Q: The target is ribosome-binding factor A from Lentisphaerota, with the sequence MAFAPDRIARVNEILKREIAAILEKENISRENTLISITKVQCSSCLKNATVYVSVYGGGPDAEDEVIQLLESKRALIQKRIAKTIVLKYTPVLRFTADRNLEEGDRVLNILRELEEEK

The starting binder, a nanobody numbered sequentially along its chain, is QVKLEESGGGLVQAGGSLRLSCAASGSISSIIIVGWFRQAPGKEREFVADILWRTGRTYYADSVKGRFTIYRDNYKNTVYLQMNSLKPEDTAVYYCNADDFYNDLDYWGQGTQVTVSS

Predicted structure:
Amino acid sequence: MAFAPDRIARVNEILKREIAAILEKENISRENTLISITKVQCSSCLKNATVYVSVYGGGPDAEDEVIQLLESKRALIQKRIAKTIVLKYTPVLRFTADRNLEEGDRVLNILRELEEEK
Amino acid sequence: QVKLEESGGGLVQAGGSLRLSCAASGSISSIIIVGWFRQAPGKEREFVADILWRTGRTYYADSVKGRFTIYRDNYKNTVYLQMNSLKPEDTAVYYCNADDFYNDLDYWGQGTQVTVSS
């Protein structure tokens, strides 16, 4: 039966859920700041993964500080992934800010406003 | 390699309960995640719930949260789906799925029919 979802997409979703759980269990956090894992993109060979992070609150430096925090914990996070998920490779993680969510909403609002001016 | 056998389906009145079972046999040591998907006639197969094999962490589709519970029996290599407060829209063939991402293999059962009458 050919009902299987896209396997890379499924790995991405599982990694997203599990990385979020690892941050919570290991108490990887920053005061007055909400850290959210919004998506994960693995390479096709599963050797590398980009982890997109949304940072809410914590002031103007929060985003950079959260990325630095997550990078400093990379080895711990990767070790935890290897213990909980048996993949061919434990992906090497890269953390980056997810700014595309806000940009997408802004573009949609602009289009909506243009439609209404007619 | 891995064989999945579903059971526990049947006919039940709305508001009733059923428990589905998925017994796994064969080379199961590399299975990472086990889950349930369902397909109603004329509709695409949709995700219901899954459980991460090593941690027992569970996830649910929004449409079943609070009504369905997925859990496993480590001694029997069996995953269960307890379905409570059943609705006619839960009527579907339910498929057990197990994924071995390490070997890029997935496994599906033959399905078990759940029919919820009004």

All structures and outcomes here come from computation, with no experimental measurement.

What happens with p.Ile33Leu in the binder's CDR1, p.Asp50Tyr in CDR2 and p.Leu105Ala in CDR3?

A: Predicted binding is reduced. In the parent sequence, Ile33 rests against target Ile14, Asp50 forms salt bridges with target Arg10 and Arg17, and the Leu105 backbone hydrogen-bonds to target Arg7. The variant cannot be placed reliably. Removing a negative charge beside arginines is a plausible cost, though the substitutions cannot be separated.

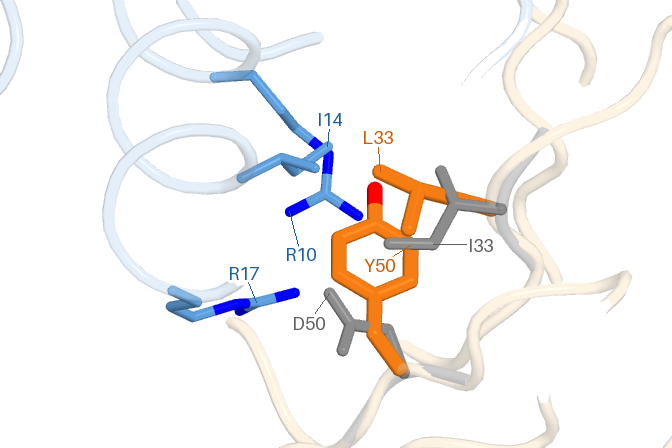
Binder p.Asp50Tyr and p.Ile33Leu, overlaid on the parent structure near target Arg10, Ile14 and Arg17, with old side chains gray, new ones orange and target residues blue. Each close-up shows one of several predicted models, with close polar atoms joined by dashes; the text counts only contacts that most of the models share.

Q: What about p.Ile32Pro in CDR1, with p.Arg54Gly and p.Tyr59Trp in CDR2?

A: The predicted effect is negative. Ile32 normally lies against target Ile85 and Val86, Arg54 hydrogen-bonds to the target's Lys83 backbone, and Tyr59 leans on target Arg17. Proline and glycine may disturb the loop shapes, but the new arrangement is too uncertain to tell.

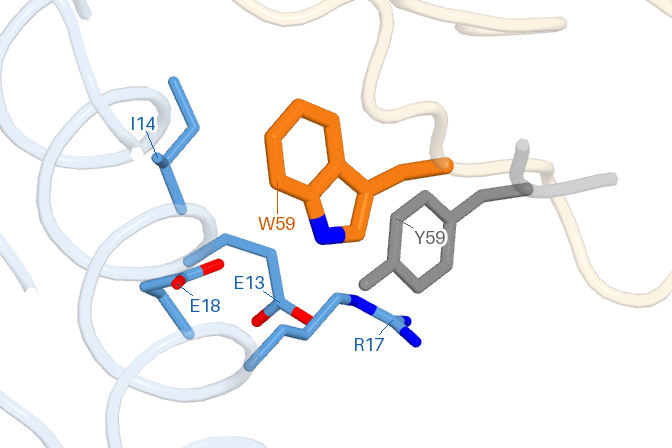
Binder p.Tyr59Trp near target Glu13, Ile14, Arg17 and Glu18.

Q: And p.Arg54His and p.Arg57Phe in CDR2, plus p.Leu105Gln?

A: This design comes out far behind in the prediction. In the parent sequence, Arg57 touches target Ala21 and pairs with target Glu18, a salt bridge phenylalanine cannot make. Arg54's hydrogen bond to the target's Lys83 backbone is also at risk. No dependable complex emerges to apportion the blame.

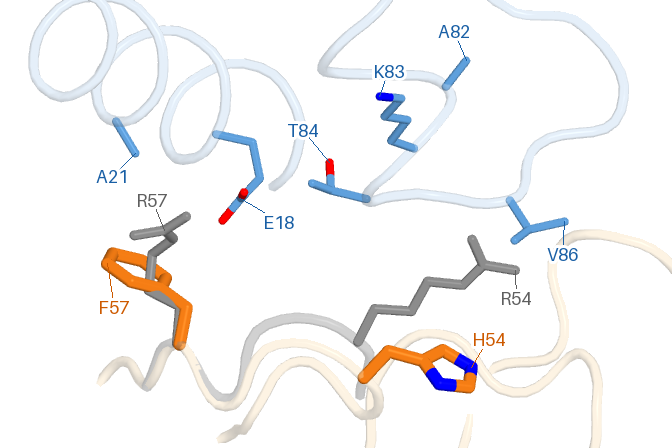
Binder p.Arg57Phe and p.Arg54His, overlaid on the parent structure near target Glu18, Ala21 and Lys83.

Q: How do p.Tyr59Gln and the CDR3 substitution p.Asp104Tyr fare?

A: The pair is predicted to be harmful. It removes the ring lying against target Arg17 and the charge pairing with target Arg7. Either might matter, and the variant's own contacts remain unresolved.

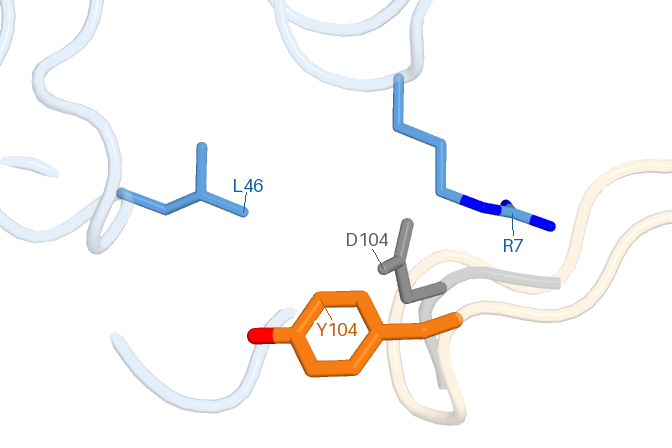
Binder p.Asp104Tyr near target Arg7 and Leu46.

Q: What if CDR2 takes p.Leu52Thr and p.Arg57Ala?

A: Predicted binding is reduced. Both original residues meet target Glu18, Leu52 through packing and Arg57 through a salt bridge as well. Shorter, uncharged replacements probably cover that helix poorly, although the prediction settles on no clear position for the binder.

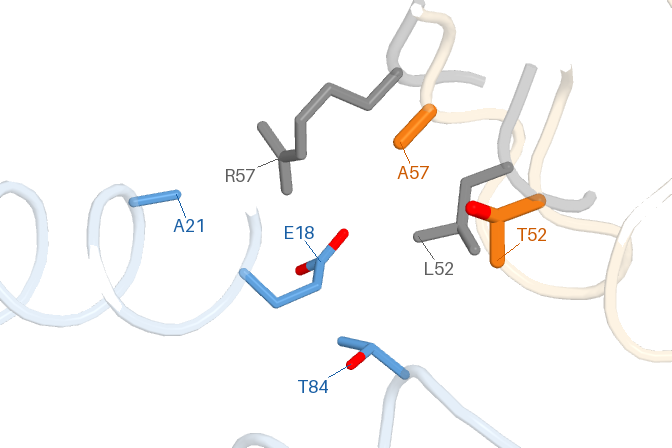
Binder p.Leu52Thr and p.Arg57Ala near target Glu18, Ala21 and Thr84.

Q: What do p.Ile32Ala and p.Ile33Val do in CDR1?

A: Predicted binding is greatly improved, and this design becomes the parent sequence. Val33 still packs against target Ile14, while Ala32 only grazes target Ile85 and Val86. Binder Arg54 gains a hydrogen bond to the target's Ala82 backbone, and framework Trp108 reaches target Pro5, although binder Asp99, Asp100 and Phe101 lose contacts with target Arg7. Smaller side chains may let the binder seat better, but the contacts alone do not explain so large a gain.

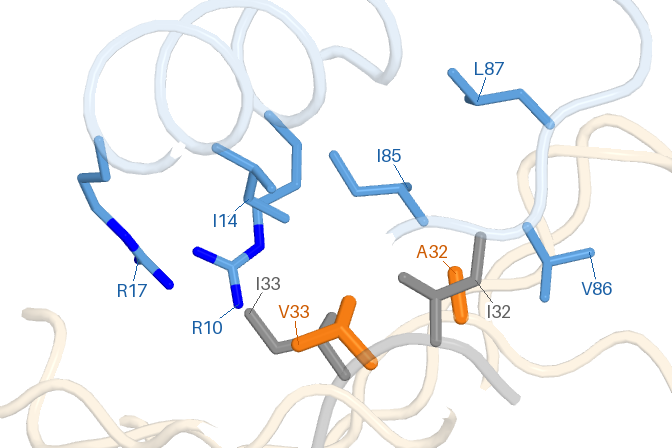
Binder p.Ile33Val and p.Ile32Ala near target Ile14, Ile85 and Val86.

Q: What follows from p.Tyr102Trp and p.Asp104Trp in CDR3?

A: Predicted binding is essentially unchanged, and the parent sequence stays. Trp102 lies against target Leu87 and Lys88, as tyrosine does. Trp104 gives up the salt bridge to target Arg7 but packs against that residue and target Ile8, Val11 and Leu46. Hydrophobic contact may compensate for the missing charge pair.

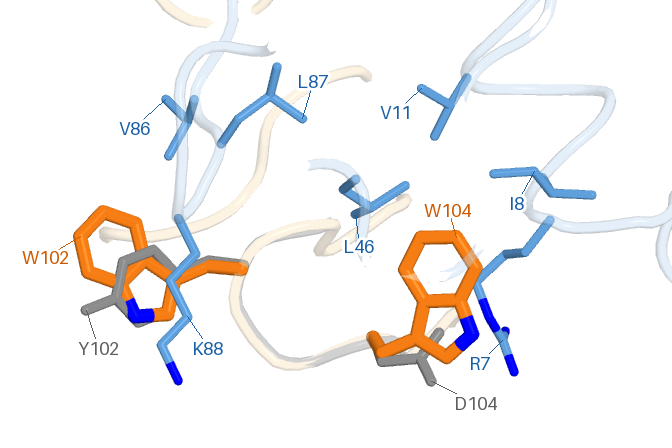
Binder p.Asp104Trp and p.Tyr102Trp near target Arg7, Ile8, Val11, Leu46, Leu87 and Lys88.

Q: How about p.Ser30Asp in CDR1 with p.Arg57Phe?

A: The design falls behind in the prediction. Position 30 only brushes target Val86 with either side chain. Phe57 abandons target Glu18 for target Thr84, while binder Arg54 loses its packing on Thr84 and binder Tyr102 slips off target Leu87. The broken Glu18 salt bridge seems the likeliest cause.

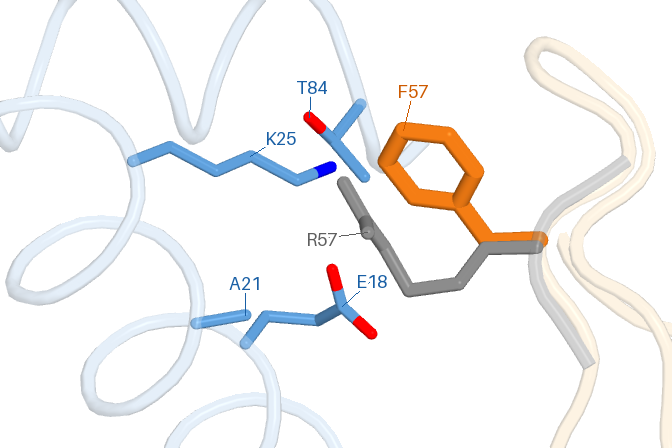
Binder p.Arg57Phe near target Glu18, Ala21, Lys25 and Thr84.

Q: And p.Ile28Thr in CDR1, alongside p.Arg54Lys and p.Thr55Asn in CDR2?

A: These are predicted to be harmless, with no gain worth carrying forward. Position 28 makes no lasting contact either way. Lys54 reproduces arginine's hydrogen bond to the target's Ala82 backbone and its packing on target Thr84 and Val86. Asn55, like threonine, sits against Thr84. Similar chemistry apparently does the same job.

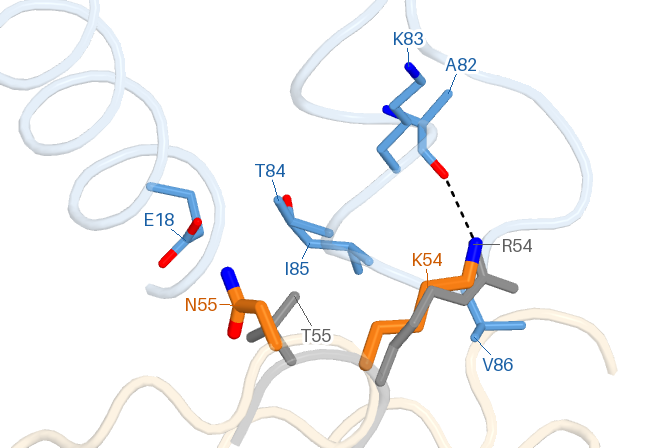
Binder p.Arg54Lys and p.Thr55Asn near target Ala82, Thr84 and Val86.

Q: What comes of p.Ala32Ile and p.Val33Trp in CDR1?

A: The predicted effect is strongly negative. The parent sequence has a light touch on target Ile85 and Val86 and a compact valine against target Ile14, whereas the variant finds no convincing fit. Since the starting binder accommodates Ile32, crowding by tryptophan is the stronger suspect.

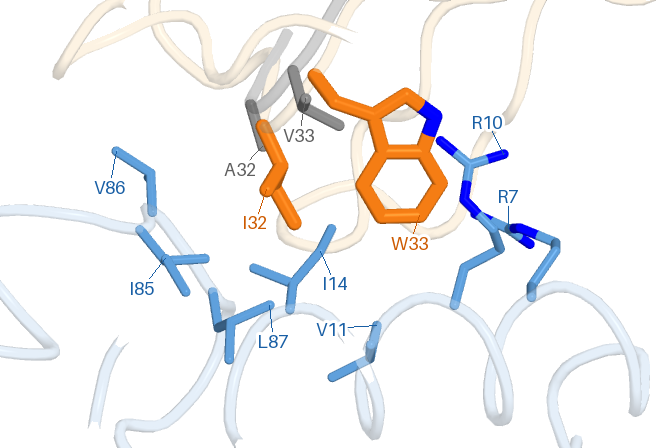
Binder p.Val33Trp and p.Ala32Ile near target Ile14, Ile85 and Val86.

Q: What about p.Asp50Ala and p.Leu52Gly in CDR2?

A: Predicted binding is sharply reduced. These remove the carboxylate that pairs with target Arg10 and Arg17 and the side chain that covers target Glu18. Little would remain here to grip the helix, which may be why the binder's placement becomes uncertain.

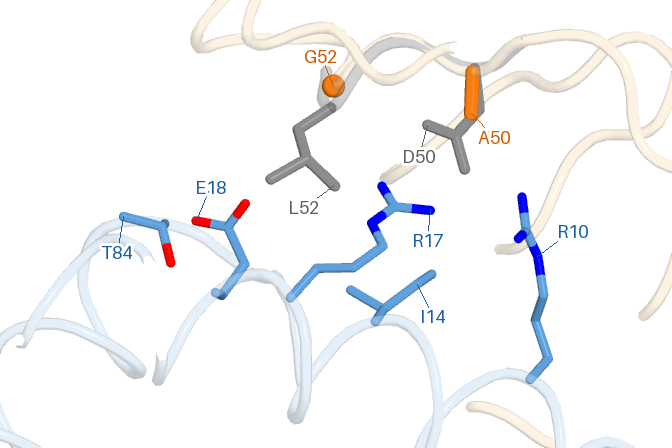
Binder p.Asp50Ala and p.Leu52Gly, overlaid on the parent structure near target Arg10, Arg17 and Glu18.

Q: How does p.Tyr59Arg perform with p.Asp99Tyr in CDR3?

A: It comes out well behind in the prediction. Arg59 gains a salt bridge with target Glu13, but puts positive charge beside target Arg17, where tyrosine simply packs. Tyr99 lies against target Arg7 and Arg10 without aspartate's salt bridge to Arg10, and binder Asp50 loses its own bridge to that arginine. Repulsion and lost charge pairing probably outweigh the new contacts.

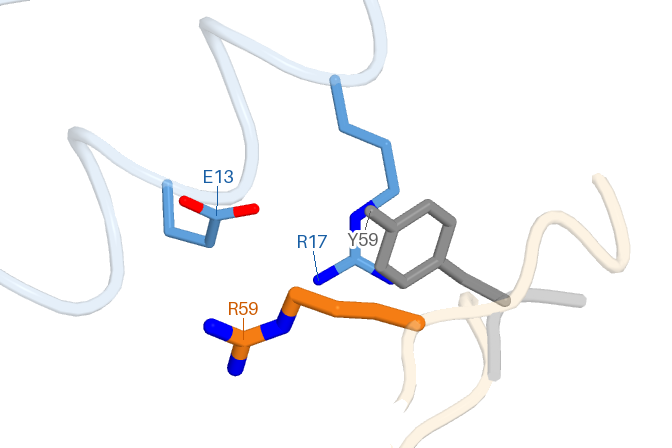
Binder p.Tyr59Arg near target Glu13 and Arg17.

Q: What happens with p.Ala32Asp and p.Val33Ala in CDR1, plus p.Tyr102Leu in CDR3?

A: The combination is predicted to be helpful and becomes the parent sequence. Asp32 only skims target Val86, position 33 exchanges target Ile14 for Arg10, and position 102 moves from target Leu87 and Lys88 to Val86.

The binder shifts, bringing framework Phe37 and Arg45 onto target Asp6, the latter through a salt bridge, and framework Phe47 onto target Arg10. Binder Arg45, Asp50 and Leu52 release target Phe3, Arg17 and Glu18, respectively. The new framework contacts may explain the gain, but no single substitution can be credited.

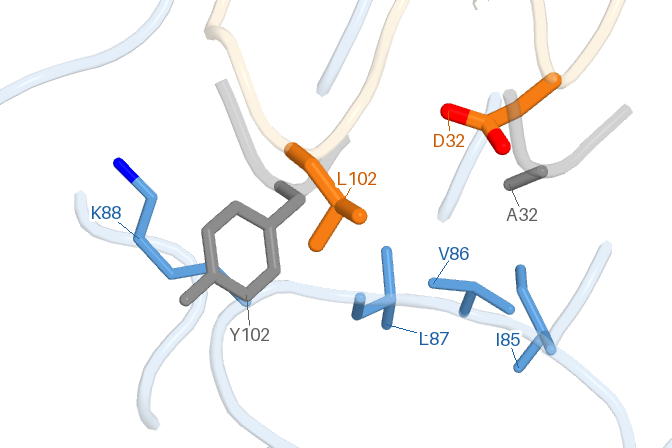
Binder p.Tyr102Leu and p.Ala32Asp near target Ile85, Val86, Leu87 and Lys88.

Q: And p.Asp50Gln, p.Arg57Lys and p.Asp99Glu, across CDR2 and CDR3?

A: Predicted binding is greatly reduced. In the parent sequence, Asp50 pairs with target Arg10, Asp99 with target Arg7 and Arg10, and Arg57 with target Glu18. Glutamine removes a charge, while glutamate and lysine keep theirs but alter reach or shape. Geometry may matter alongside charge, though there is no trustworthy structure to check.

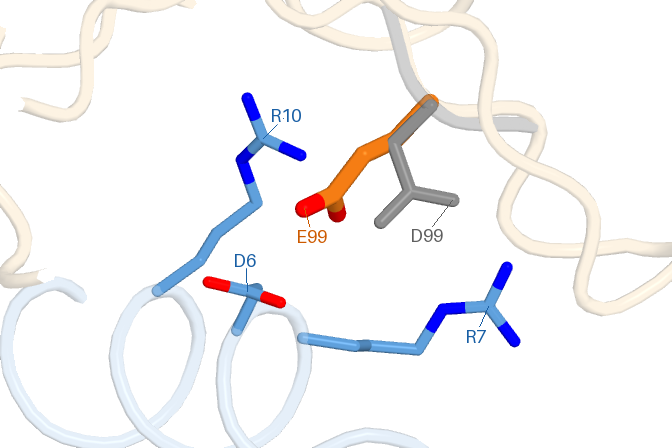
Binder p.Asp99Glu, overlaid on the parent structure near target Asp6, Arg7 and Arg10.

Q: What do p.Asp100Trp, p.Leu102Asp and p.Leu105Tyr do in CDR3?

A: Their predicted effect is negative. Position 100 goes from grazing target Arg7 to hydrogen-bonding it through the backbone, while position 105 stays marginal. Asp102 gives up leucine's packing on target Val86 and scarcely reaches target Lys88. Binder Asp104 also loses its salt bridges to Arg7 and Lys88. The added backbone hydrogen bonds apparently fail to repay these losses.

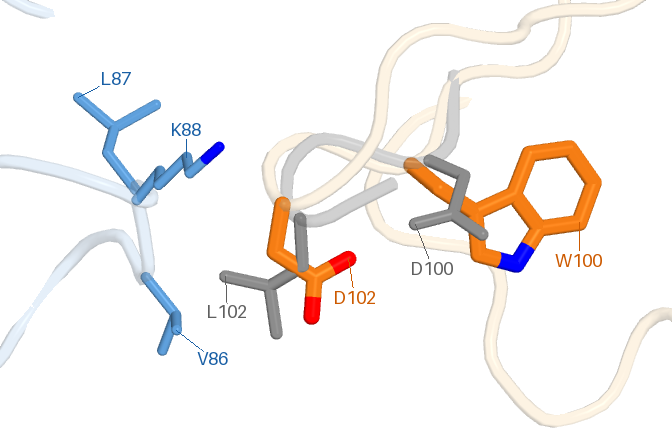
Binder p.Leu102Asp and p.Asp100Trp, with target Val86, Leu87 and Lys88.

Q: How do p.Arg57Asn and p.Asp104Trp fare together?

A: They are predicted to be harmful. Asn57 offers target Glu18 a hydrogen bond in place of a salt bridge. Trp104 again packs against target Arg7, Ile8, Val11 and Leu46, surrendering salt bridges to Arg7 and target Lys88. The binder shifts, and its Phe37 leaves target Asp6 and Arg10. Trp104 appears harmless in an earlier design, which casts suspicion on Asn57, but the different parent sequence leaves this open.

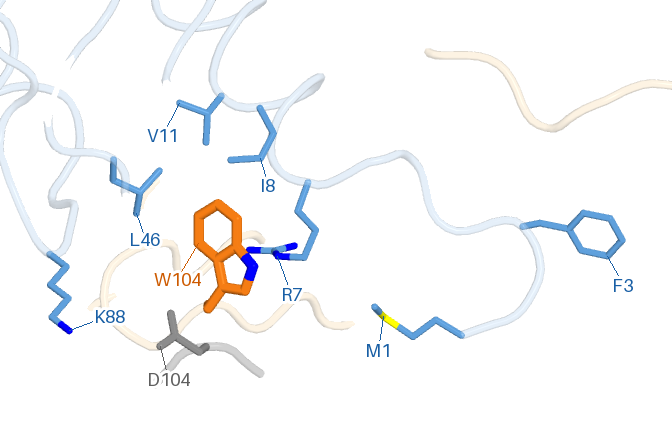
Binder p.Asp104Trp near target Phe3, Arg7, Ile8, Val11, Leu46 and Lys88.

Q: What about p.Asp50Ser, p.Arg54Trp and p.Asp99Tyr?

A: The design lands far behind in the prediction, with no reliable binding arrangement. Arg54 has no persistent target contact in this parent sequence, whereas Asp50 and Asp99 both pair with target Arg10, and Asp99 also with target Arg7. Losing those charges is the most plausible explanation.

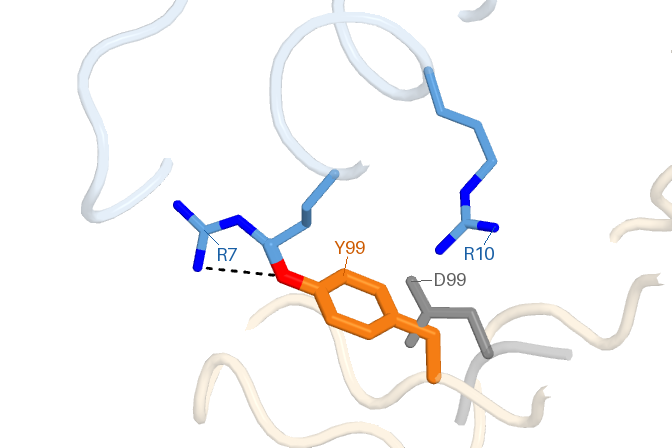
Binder p.Asp99Tyr near target Arg7 and Arg10.

Q: And p.Gly35Glu in CDR1, p.Thr58Val in CDR2 and p.Leu102Met in CDR3?

A: Predicted binding is much reduced. Where glycine hardly meets target Arg10, Glu35 forms a salt bridge. Met102 extends its packing from target Val86 to Leu87 and Lys88 and adds a backbone hydrogen bond with Val86. However, position 58 loses its backbone hydrogen bond to target Arg17, and the binder shifts, pulling its Phe37 and Arg45 off target Asp6. Attractive local contacts may come at the expense of the overall fit.

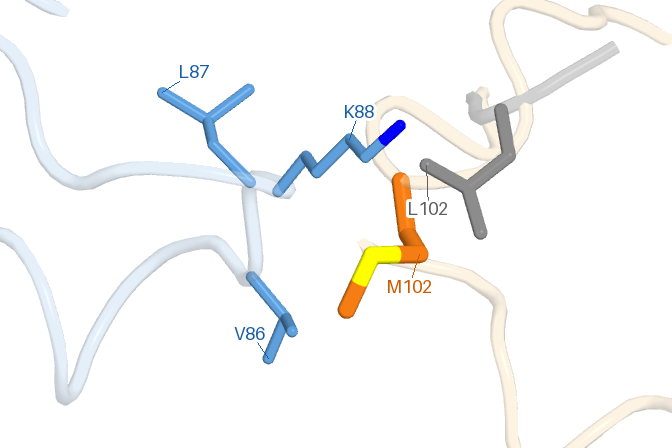
Binder p.Leu102Met near target Val86, Leu87 and Lys88.

Q: Which design is best overall, and what does this target want from a binder?

A: The best carries p.Ile32Asp, p.Ile33Ala and p.Tyr102Leu relative to the start. It comes out far ahead of the starting binder in the prediction, with moderate confidence in its interface. Its sequence is QVKLEESGGGLVQAGGSLRLSCAASGSISSIDAVGWFRQAPGKEREFVADILWRTGRTYYADSVKGRFTIYRDNYKNTVYLQMNSLKPEDTAVYYCNADDFLNDLDYWGQGTQVTVSS

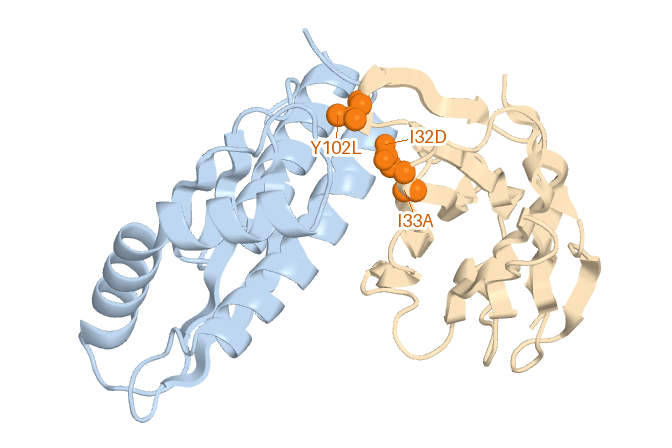
The final complex, with the target pale blue, the binder pale orange and side chains that differ from the start as orange spheres.

The predictions favor a binder built around target Arg10, with aspartates at positions 50 and 99 supplying negative charge and Phe37, Phe47 and Phe101 packing around it. They also favor Arg57 opposite target Glu18, Tyr59 along target Ile14, Arg17 and Glu18, and framework Arg45 paired with target Asp6.

Compact residues suit binder positions 32 and 33, while hydrophobic Phe101 and Leu102 suit the target loop from Ile85 to Leu87. Asp104 pairs with target Arg7 and Lys88, though tryptophan is tolerated there in one setting.

The predictions argue against bulk at binder position 33, added positive charge beside target Arg17, and replacing binder Asp50, Arg57 or Asp99. Every design replacing any of those three falls behind, although always with other substitutions present, so their individual importance remains an inference.